User: What is the target, and where does the binder sit?

Expert: It is an EthD domain-containing protein from Sphingomonadaceae. The binder, a nanobody, covers a methionine-rich helix and neighbouring loops and strands. All structures and binding outcomes here are computational estimates, not measurements.

User: Both chains are numbered sequentially, without antibody numbering.

Target: MILALNGPTQGDAAEAAFNRWYDETHLPELRAVEGIVSARRFRTLHGNTPYPYFAAYEVETDDLDAFMKTMMTSMGPFPPEFDKANSGNIVAMEITPD

Starting binder: QVQLQESGGGLVQAGGSLRLSCAASGRTENIFTMGWFRQAPGKEREFVAAVSVYLGTTYNADSVKGRFTISRDNAKNTVSLQMNSLKPEDTAVYYCAASDVIFGFIHNIDYWGQGTQVTVSS

Folding the sequences together gives this model.
């Protein structure tokens, strides 16, 4: 599981461009990566964190190193409307029993 | 912000070895990936190697695979590049690089060092 917490730079135009890029470019690029079994975006409705959006990526892999190598090389440049200074990432292993 | 300081550059004969180091300081807790790029005279800056800070996963460009090894000391926020079997075409300014993102490190660098010269004589 990867959680990517993020948001646009200031302004309605920046937010529109950020969401358009995320939905039309970034999610398709991520869904094409081997090991990504789902990719979903969320708008924060309530929280005590500064992130107006986040994405949740389900990852299934038997070779985490190979998956991470692919992630380093698979994405193009992030747009200027992506607020890198206010972003966070969590890489986590599921511990829920099935 | 984050500052990156390179060291270990110099002049070496072909077939020789060098070890580059890069120390990160400042607000380093958000750095997800560190690595090295290089720029030879008259050429564009190109990727050399990267390491995931927390997971330890490494990736090398094809041109240096098997000759260069990137490593990280998590306790010191330092990455190193061991360069073996050096060739004249490895001559370049080597830049330490760091990013707050996991995805597409090669295209999404947030912080650059000032560079260190590596010169490989024939």

Edits are always to the binder, and the partners named are the target's. What about Phe103 to Asp with Asn108 to Leu, in CDR3? Phe103 sits among Ile2, Leu30, Tyr57, Met71 and Met75; Asn108 hydrogen-bonds to the Gly76 and Phe78 backbone.

Expert: Predicted binding is much weaker, and the variant cannot be placed reliably. Burying a charge and removing a polar anchor could each be costly.

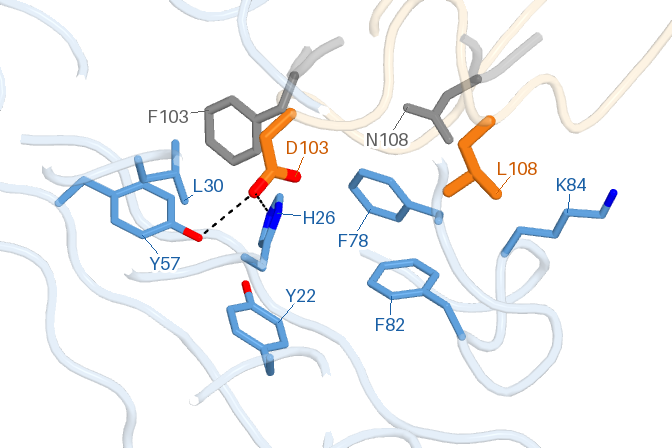
Phe103 to Asp and Asn108 to Leu near target Leu30, Tyr57 and Phe78, with old side chains gray, new ones orange and target residues blue. Only one of the repeated predictions is pictured each time, with dashes for its possible hydrogen bonds; the discussion ignores those that don't recur across predictions.

User: Asn30 to Arg in CDR1, with Asp100 to Leu in CDR3? Asn30 has no steady partner; Asp100's backbone bonds to Asn89.

Expert: Predicted binding is stronger, so this becomes the working design. Arg30 bonds to Ala85's backbone, Leu100 meets Lys84, and binder Ile102 gains Ile2. Longer reach and added nonpolar contact may both help.

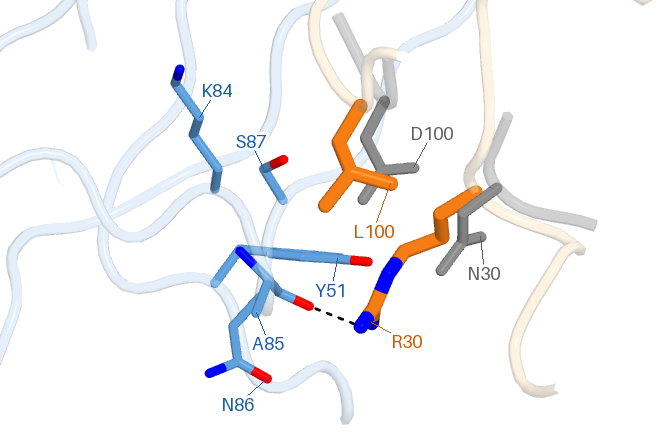
Asn30 to Arg and Asp100 to Leu near target Lys84 and Ala85.

User: Tyr59 to Gln in CDR2, with Gly104 to Trp in CDR3? Tyr59 rests on Lys69 and Thr73; Gly104 bonds backbone to backbone with Met71.

Expert: The pair weakens predicted binding. Gln59 keeps only Thr73, Trp104's bond shifts to Met72, and binder Phe103 loses Ile2. The bulky ring may displace the loop.

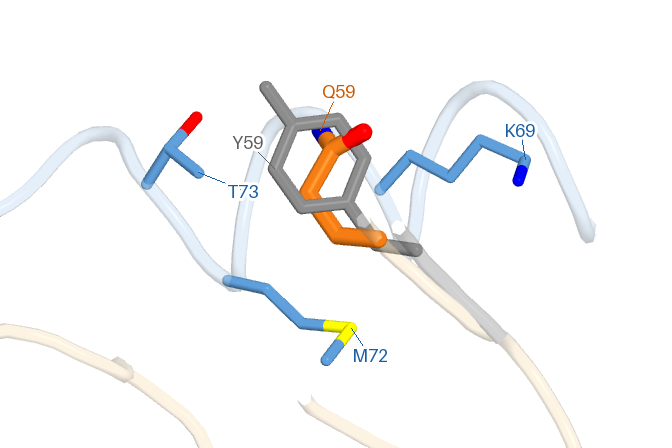
Tyr59 to Gln beside target Lys69, Met72 and Thr73.

User: Ser52 to Met in CDR2, with Asp110 to Ser in CDR3? Ser52 grazes Met72; Asp110 forms a salt bridge with Lys84.

Expert: Predicted binding is much stronger, making this the working design. Met52 lies against Met68 and Met72, Ser110 bonds to Lys84's backbone, and binder Arg30 adds bonds to Tyr51 and Asn86. Covering the methionines plausibly helps, though neither edit is isolated.

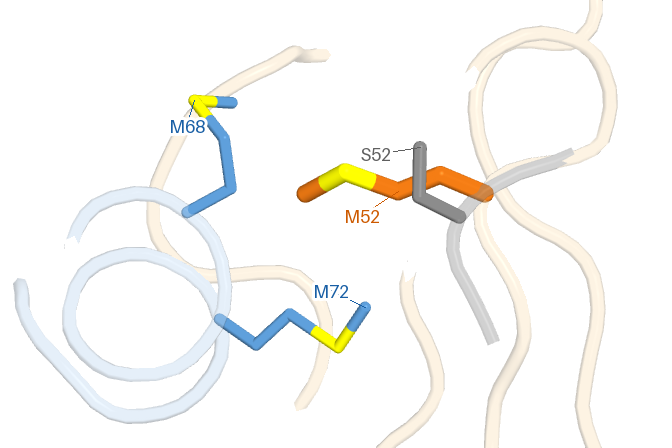
Ser52 to Met beside target Met68 and Met72.

User: Phe103 to Val with Ser110 to Trp? Phe103 now touches Ile2, Leu30, Tyr57 and Met71; Ser110 holds Lys84's backbone.

Expert: This variant is predicted to bind much more weakly. Val103 touches Met75 and Phe78 instead, while Trp110 bonds to Lys84 through its own backbone. Valine is probably too short for the pocket.

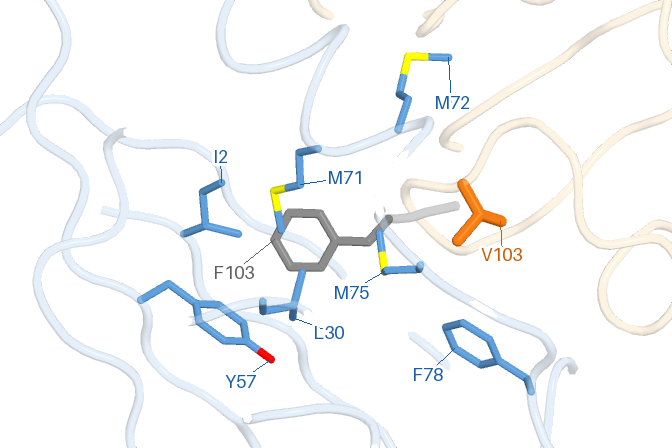
Phe103 to Val among target Ile2, Leu30, Tyr57, Met75 and Phe78.

User: Leu100 to Arg with Gly104 to Glu? Leu100 touches Ala85 and bonds to Asn89; Gly104 now pairs with the backbone of Met71 and Ser74.

Expert: Predicted binding becomes much weaker. Arg100 keeps both contacts, but Glu104 trades its bonds for contact with Met75 and Phe78, and binder Phe105 and Ile106 lose their bonds to Met72. A side chain at 104 seems to disrupt the backbone pairing.

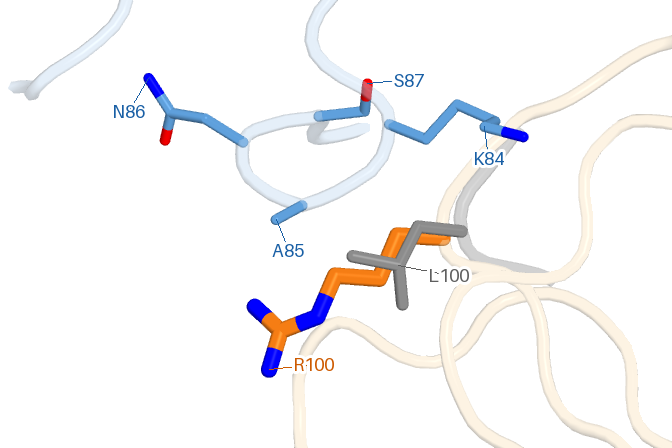
Leu100 to Arg near target Lys84, Ala85 and Asn86.

User: Arg30 to His with Tyr111 to Phe? Arg30 bonds to Tyr51, Ala85 and Asn86; Tyr111, in CDR3, skims Ala85.

Expert: Predicted binding is about the same, and the working design stands. His30 only brushes the target, while Phe111 settles against Ala85. Either that compensates, or arginine's bonds matter little.

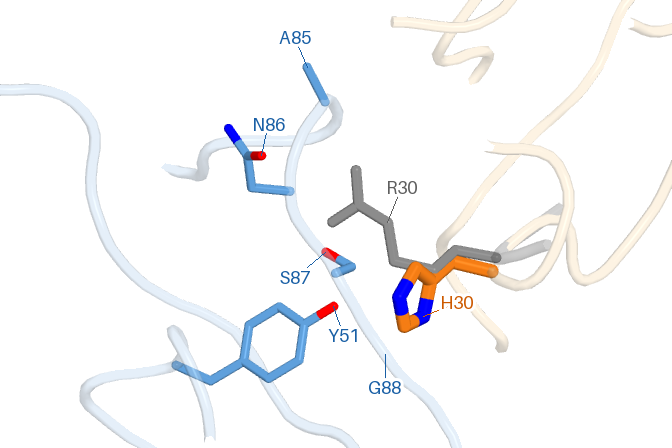
Arg30 to His near target Tyr51, Ala85 and Asn86.

User: Arg30 to Lys with Phe32 to Leu, both in CDR1? Arg30 has those same bonds; Phe32 covers Met68, Asn89 and Val91.

Expert: Weaker binding is predicted. Lys30 loses the bonds, and Leu32 keeps only Asn89. Since histidine also lost those bonds without a net cost, they may not explain the drop.

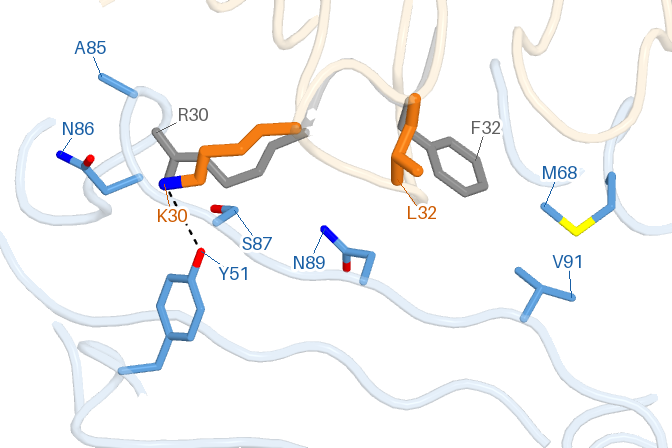
Arg30 to Lys and Phe32 to Leu near target Tyr51, Met68, Asn89 and Val91.

User: Phe32 to Tyr with Gly104 to Tyr? Phe32 spans Met68, Asn89 and Val91; Gly104 bonds to Met71 and Ser74.

Expert: Predicted binding is far weaker. Tyr32 retains only Asn89. Tyr104 keeps the Met71 bond and touches Ser74, Met75 and Phe78, but binder Ile106 and Asn108 lose bonds to Met72 and Gly76. Crowding at 104 is again a likely cause.

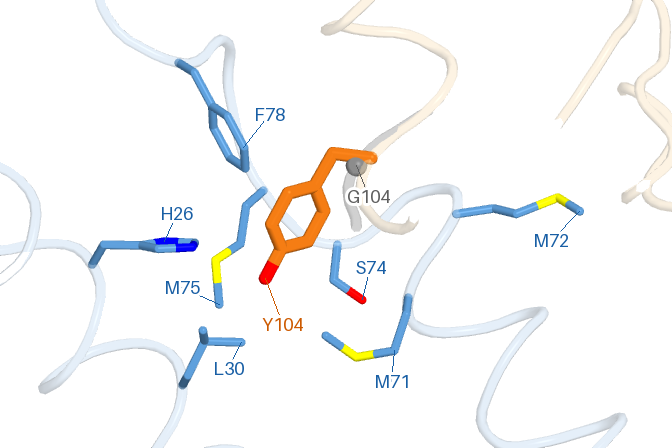
Gly104 to Tyr near target Met71, Ser74, Met75 and Phe78.

User: Thr33 to Ala in CDR1, with Phe103 to Tyr? Thr33 grazes Met72; Phe103 occupies the pocket by Ile2 and Leu30.

Expert: The prediction is much weaker binding. Ala33 still grazes Met72. Tyr103 gains contacts, including hydrogen bonds to Tyr22 and His26, but leaves Ile2, and binder Ile106 loses its Met72 bond. Accommodating the hydroxyl may shift the loop.

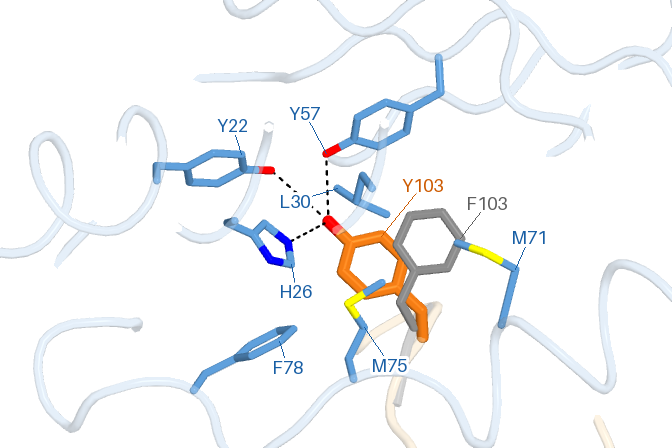
Phe103 to Tyr among target Tyr22, His26, Leu30 and Tyr57.

User: Phe32 to Met with Tyr59 to Met? Phe32 touches Met68, Asn89 and Val91; Tyr59 now lies on Met72 and Thr73.

Expert: Predicted binding hardly changes. Met59 keeps both partners, so a ring seems unnecessary there. Met32 keeps only Asn89, as leucine and tyrosine did, so that loss alone cannot explain their outcomes.

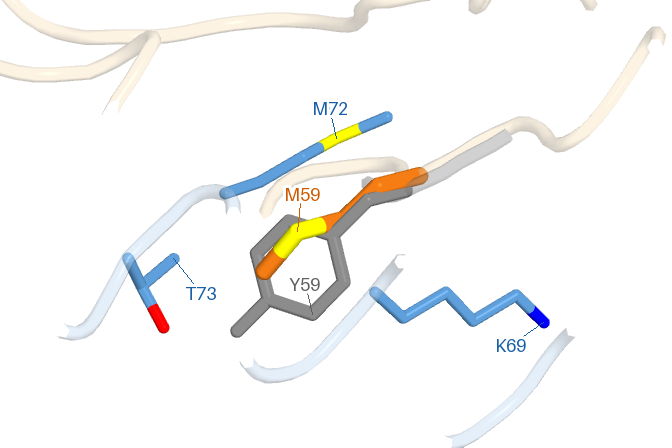
Tyr59 to Met beside target Met72 and Thr73.

User: Ile106 to Glu with His107 to Glu, in CDR3? Ile106 bonds to Met72's backbone and touches Thr73; His107 rests on Gly76 and Pro77.

Expert: Together they make predicted binding weaker. Glu107 keeps its contacts, but Glu106 loses the bond and nearly disengages. This uncharged patch probably offers carboxylates little.

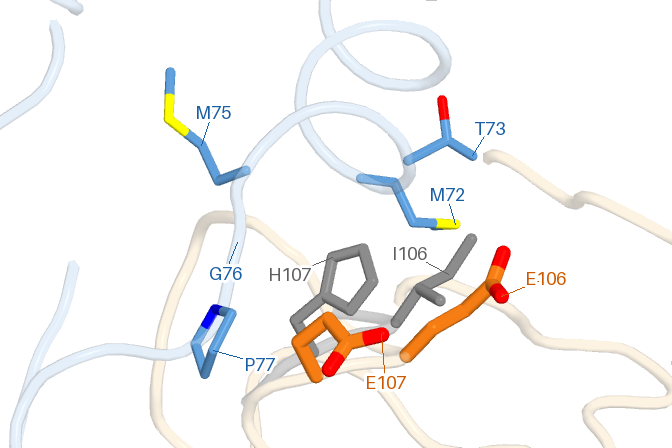
Ile106 to Glu and His107 to Glu near target Met72, Thr73, Gly76 and Pro77.

User: Thr57 to Trp in CDR2, with Ser110 to Gly? Thr57 bonds to Asp65 and touches Met68, Lys69 and Met72; Ser110 bonds to Lys84.

Expert: Much weaker binding is predicted. Trp57 keeps Asp65 and Met68 but trades Lys69 and Met72 for Leu64, while Gly110 loses its bond. Bulk against the helix or the missing hydroxyl could be responsible.

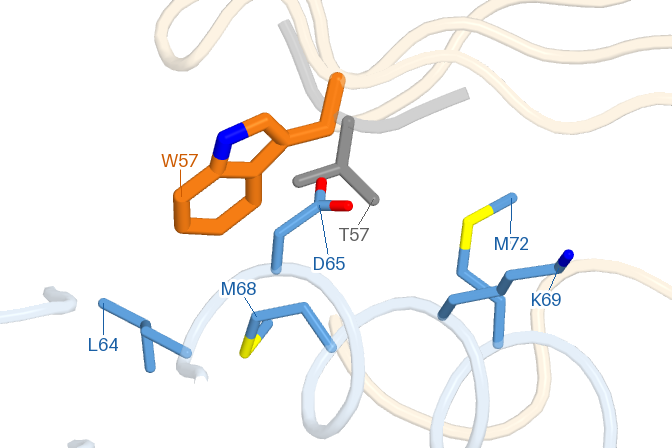
Thr57 to Trp near target Leu64, Asp65 and Met68.

User: Val101 to Ile with Ile109 to Val, in CDR3? Val101 meets Phe78 and Phe82; Ile109 skims Lys84.

Expert: Predicted binding stays about level. Ile101 adds Lys84, and Val109 remains peripheral. These conservative swaps apparently preserve the nonpolar fit.

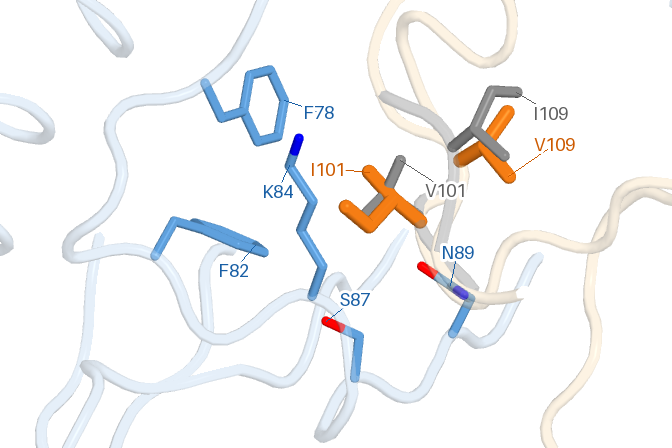
Val101 to Ile and Ile109 to Val near target Phe78, Phe82 and Lys84.

User: Phe103 to Val with Asn108 to Phe? Phe103 fills the pocket; Asn108 bonds to Gly76 and Phe78 and touches Pro77 and Lys84.

Expert: Predicted binding is weaker. Val103 again misses Ile2, Leu30 and Tyr57. Phe108 touches Phe78, Phe82 and Lys84 without the hydrogen bonds, and that contact apparently cannot offset the losses.

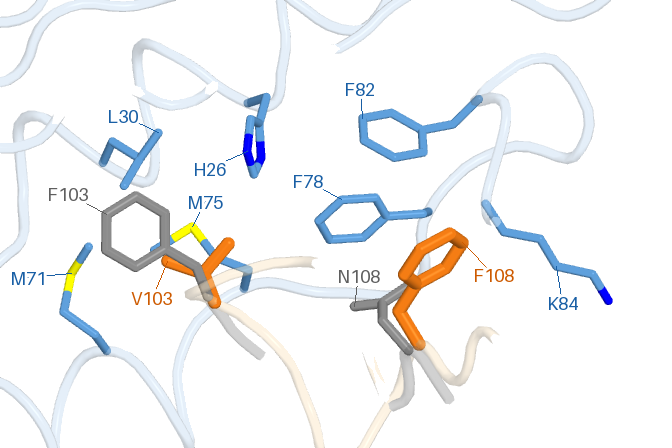
Phe103 to Val and Asn108 to Phe near target Leu30, Met75, Phe78 and Phe82.

User: Thr58 to Glu in CDR2, with Phe105 to Tyr in CDR3? Thr58 brushes Lys69; Phe105 bonds backbone to backbone with Met72.

Expert: Predicted binding is essentially unchanged. Glu58 forms no salt bridge, and Tyr105 keeps the bond, probably because it needs only the main chain.

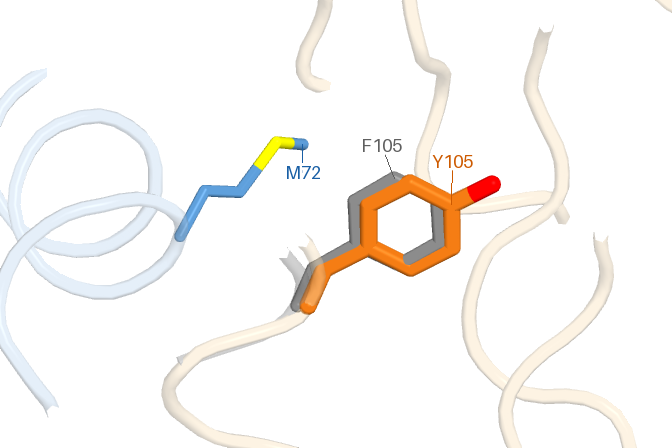
Phe105 to Tyr beside target Met72.

User: Arg30 to Lys with Asn108 to Trp? Arg30 bonds to Tyr51, Ala85 and Asn86; Asn108 to Gly76 and Phe78.

Expert: This gives far weaker predicted binding. Both positions lose their bonds, with Trp108 lying against Phe78, Pro79 and Lys84 instead. As with phenylalanine, a ring seems a poor replacement for the amide, though Lys30 may contribute.

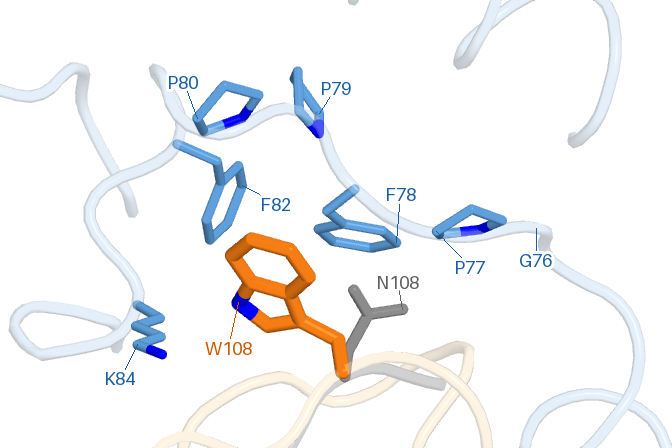
Asn108 to Trp near target Phe78, Pro79 and Lys84.

User: Which design comes out best, and what does this target want?

Expert: The best carries Asn30 to Arg, Ser52 to Met, Asp100 to Leu and Asp110 to Ser. Its predicted binding is much stronger than the starting binder's, with moderate confidence in the interface.

Its sequence: QVQLQESGGGLVQAGGSLRLSCAASGRTERIFTMGWFRQAPGKEREFVAAVMVYLGTTYNADSVKGRFTISRDNAKNTVSLQMNSLKPEDTAVYYCAASLVIFGFIHNISYWGQGTQVTVSS

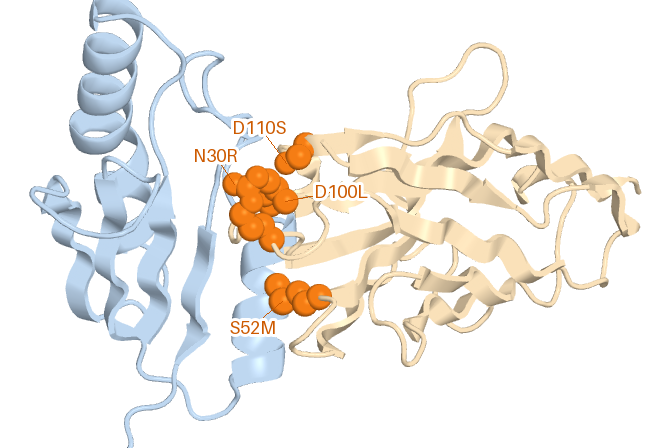
The final complex, with the target pale blue, the binder pale orange and changed side chains as orange spheres.

Edits came in pairs, so individual preferences are inferred. The predictions favor a CDR3 with phenylalanine at 103 in the hydrophobic pocket, glycine at 104 for close backbone pairing with the helix end, and asparagine at 108 bonding to the target's Gly76 and Phe78. Around that core, they favor methionine at 52 over the target's methionines, compact threonine at 57, nonpolar residues at 100, 101 and 106, and serine at 110. Arginine at 30 adds hydrogen bonds but appears replaceable by histidine, and methionine seems tolerated at 32 and 59.

They disfavor shrinking Phe103 or making it polar, any of the tried side chains at 104, hydrophobic replacements at 108, glutamates at 106 and 107 together, and probably bulk at 57. Extra contacts seem to offer little when they cost the loop its hydrogen bonds to the target's backbone.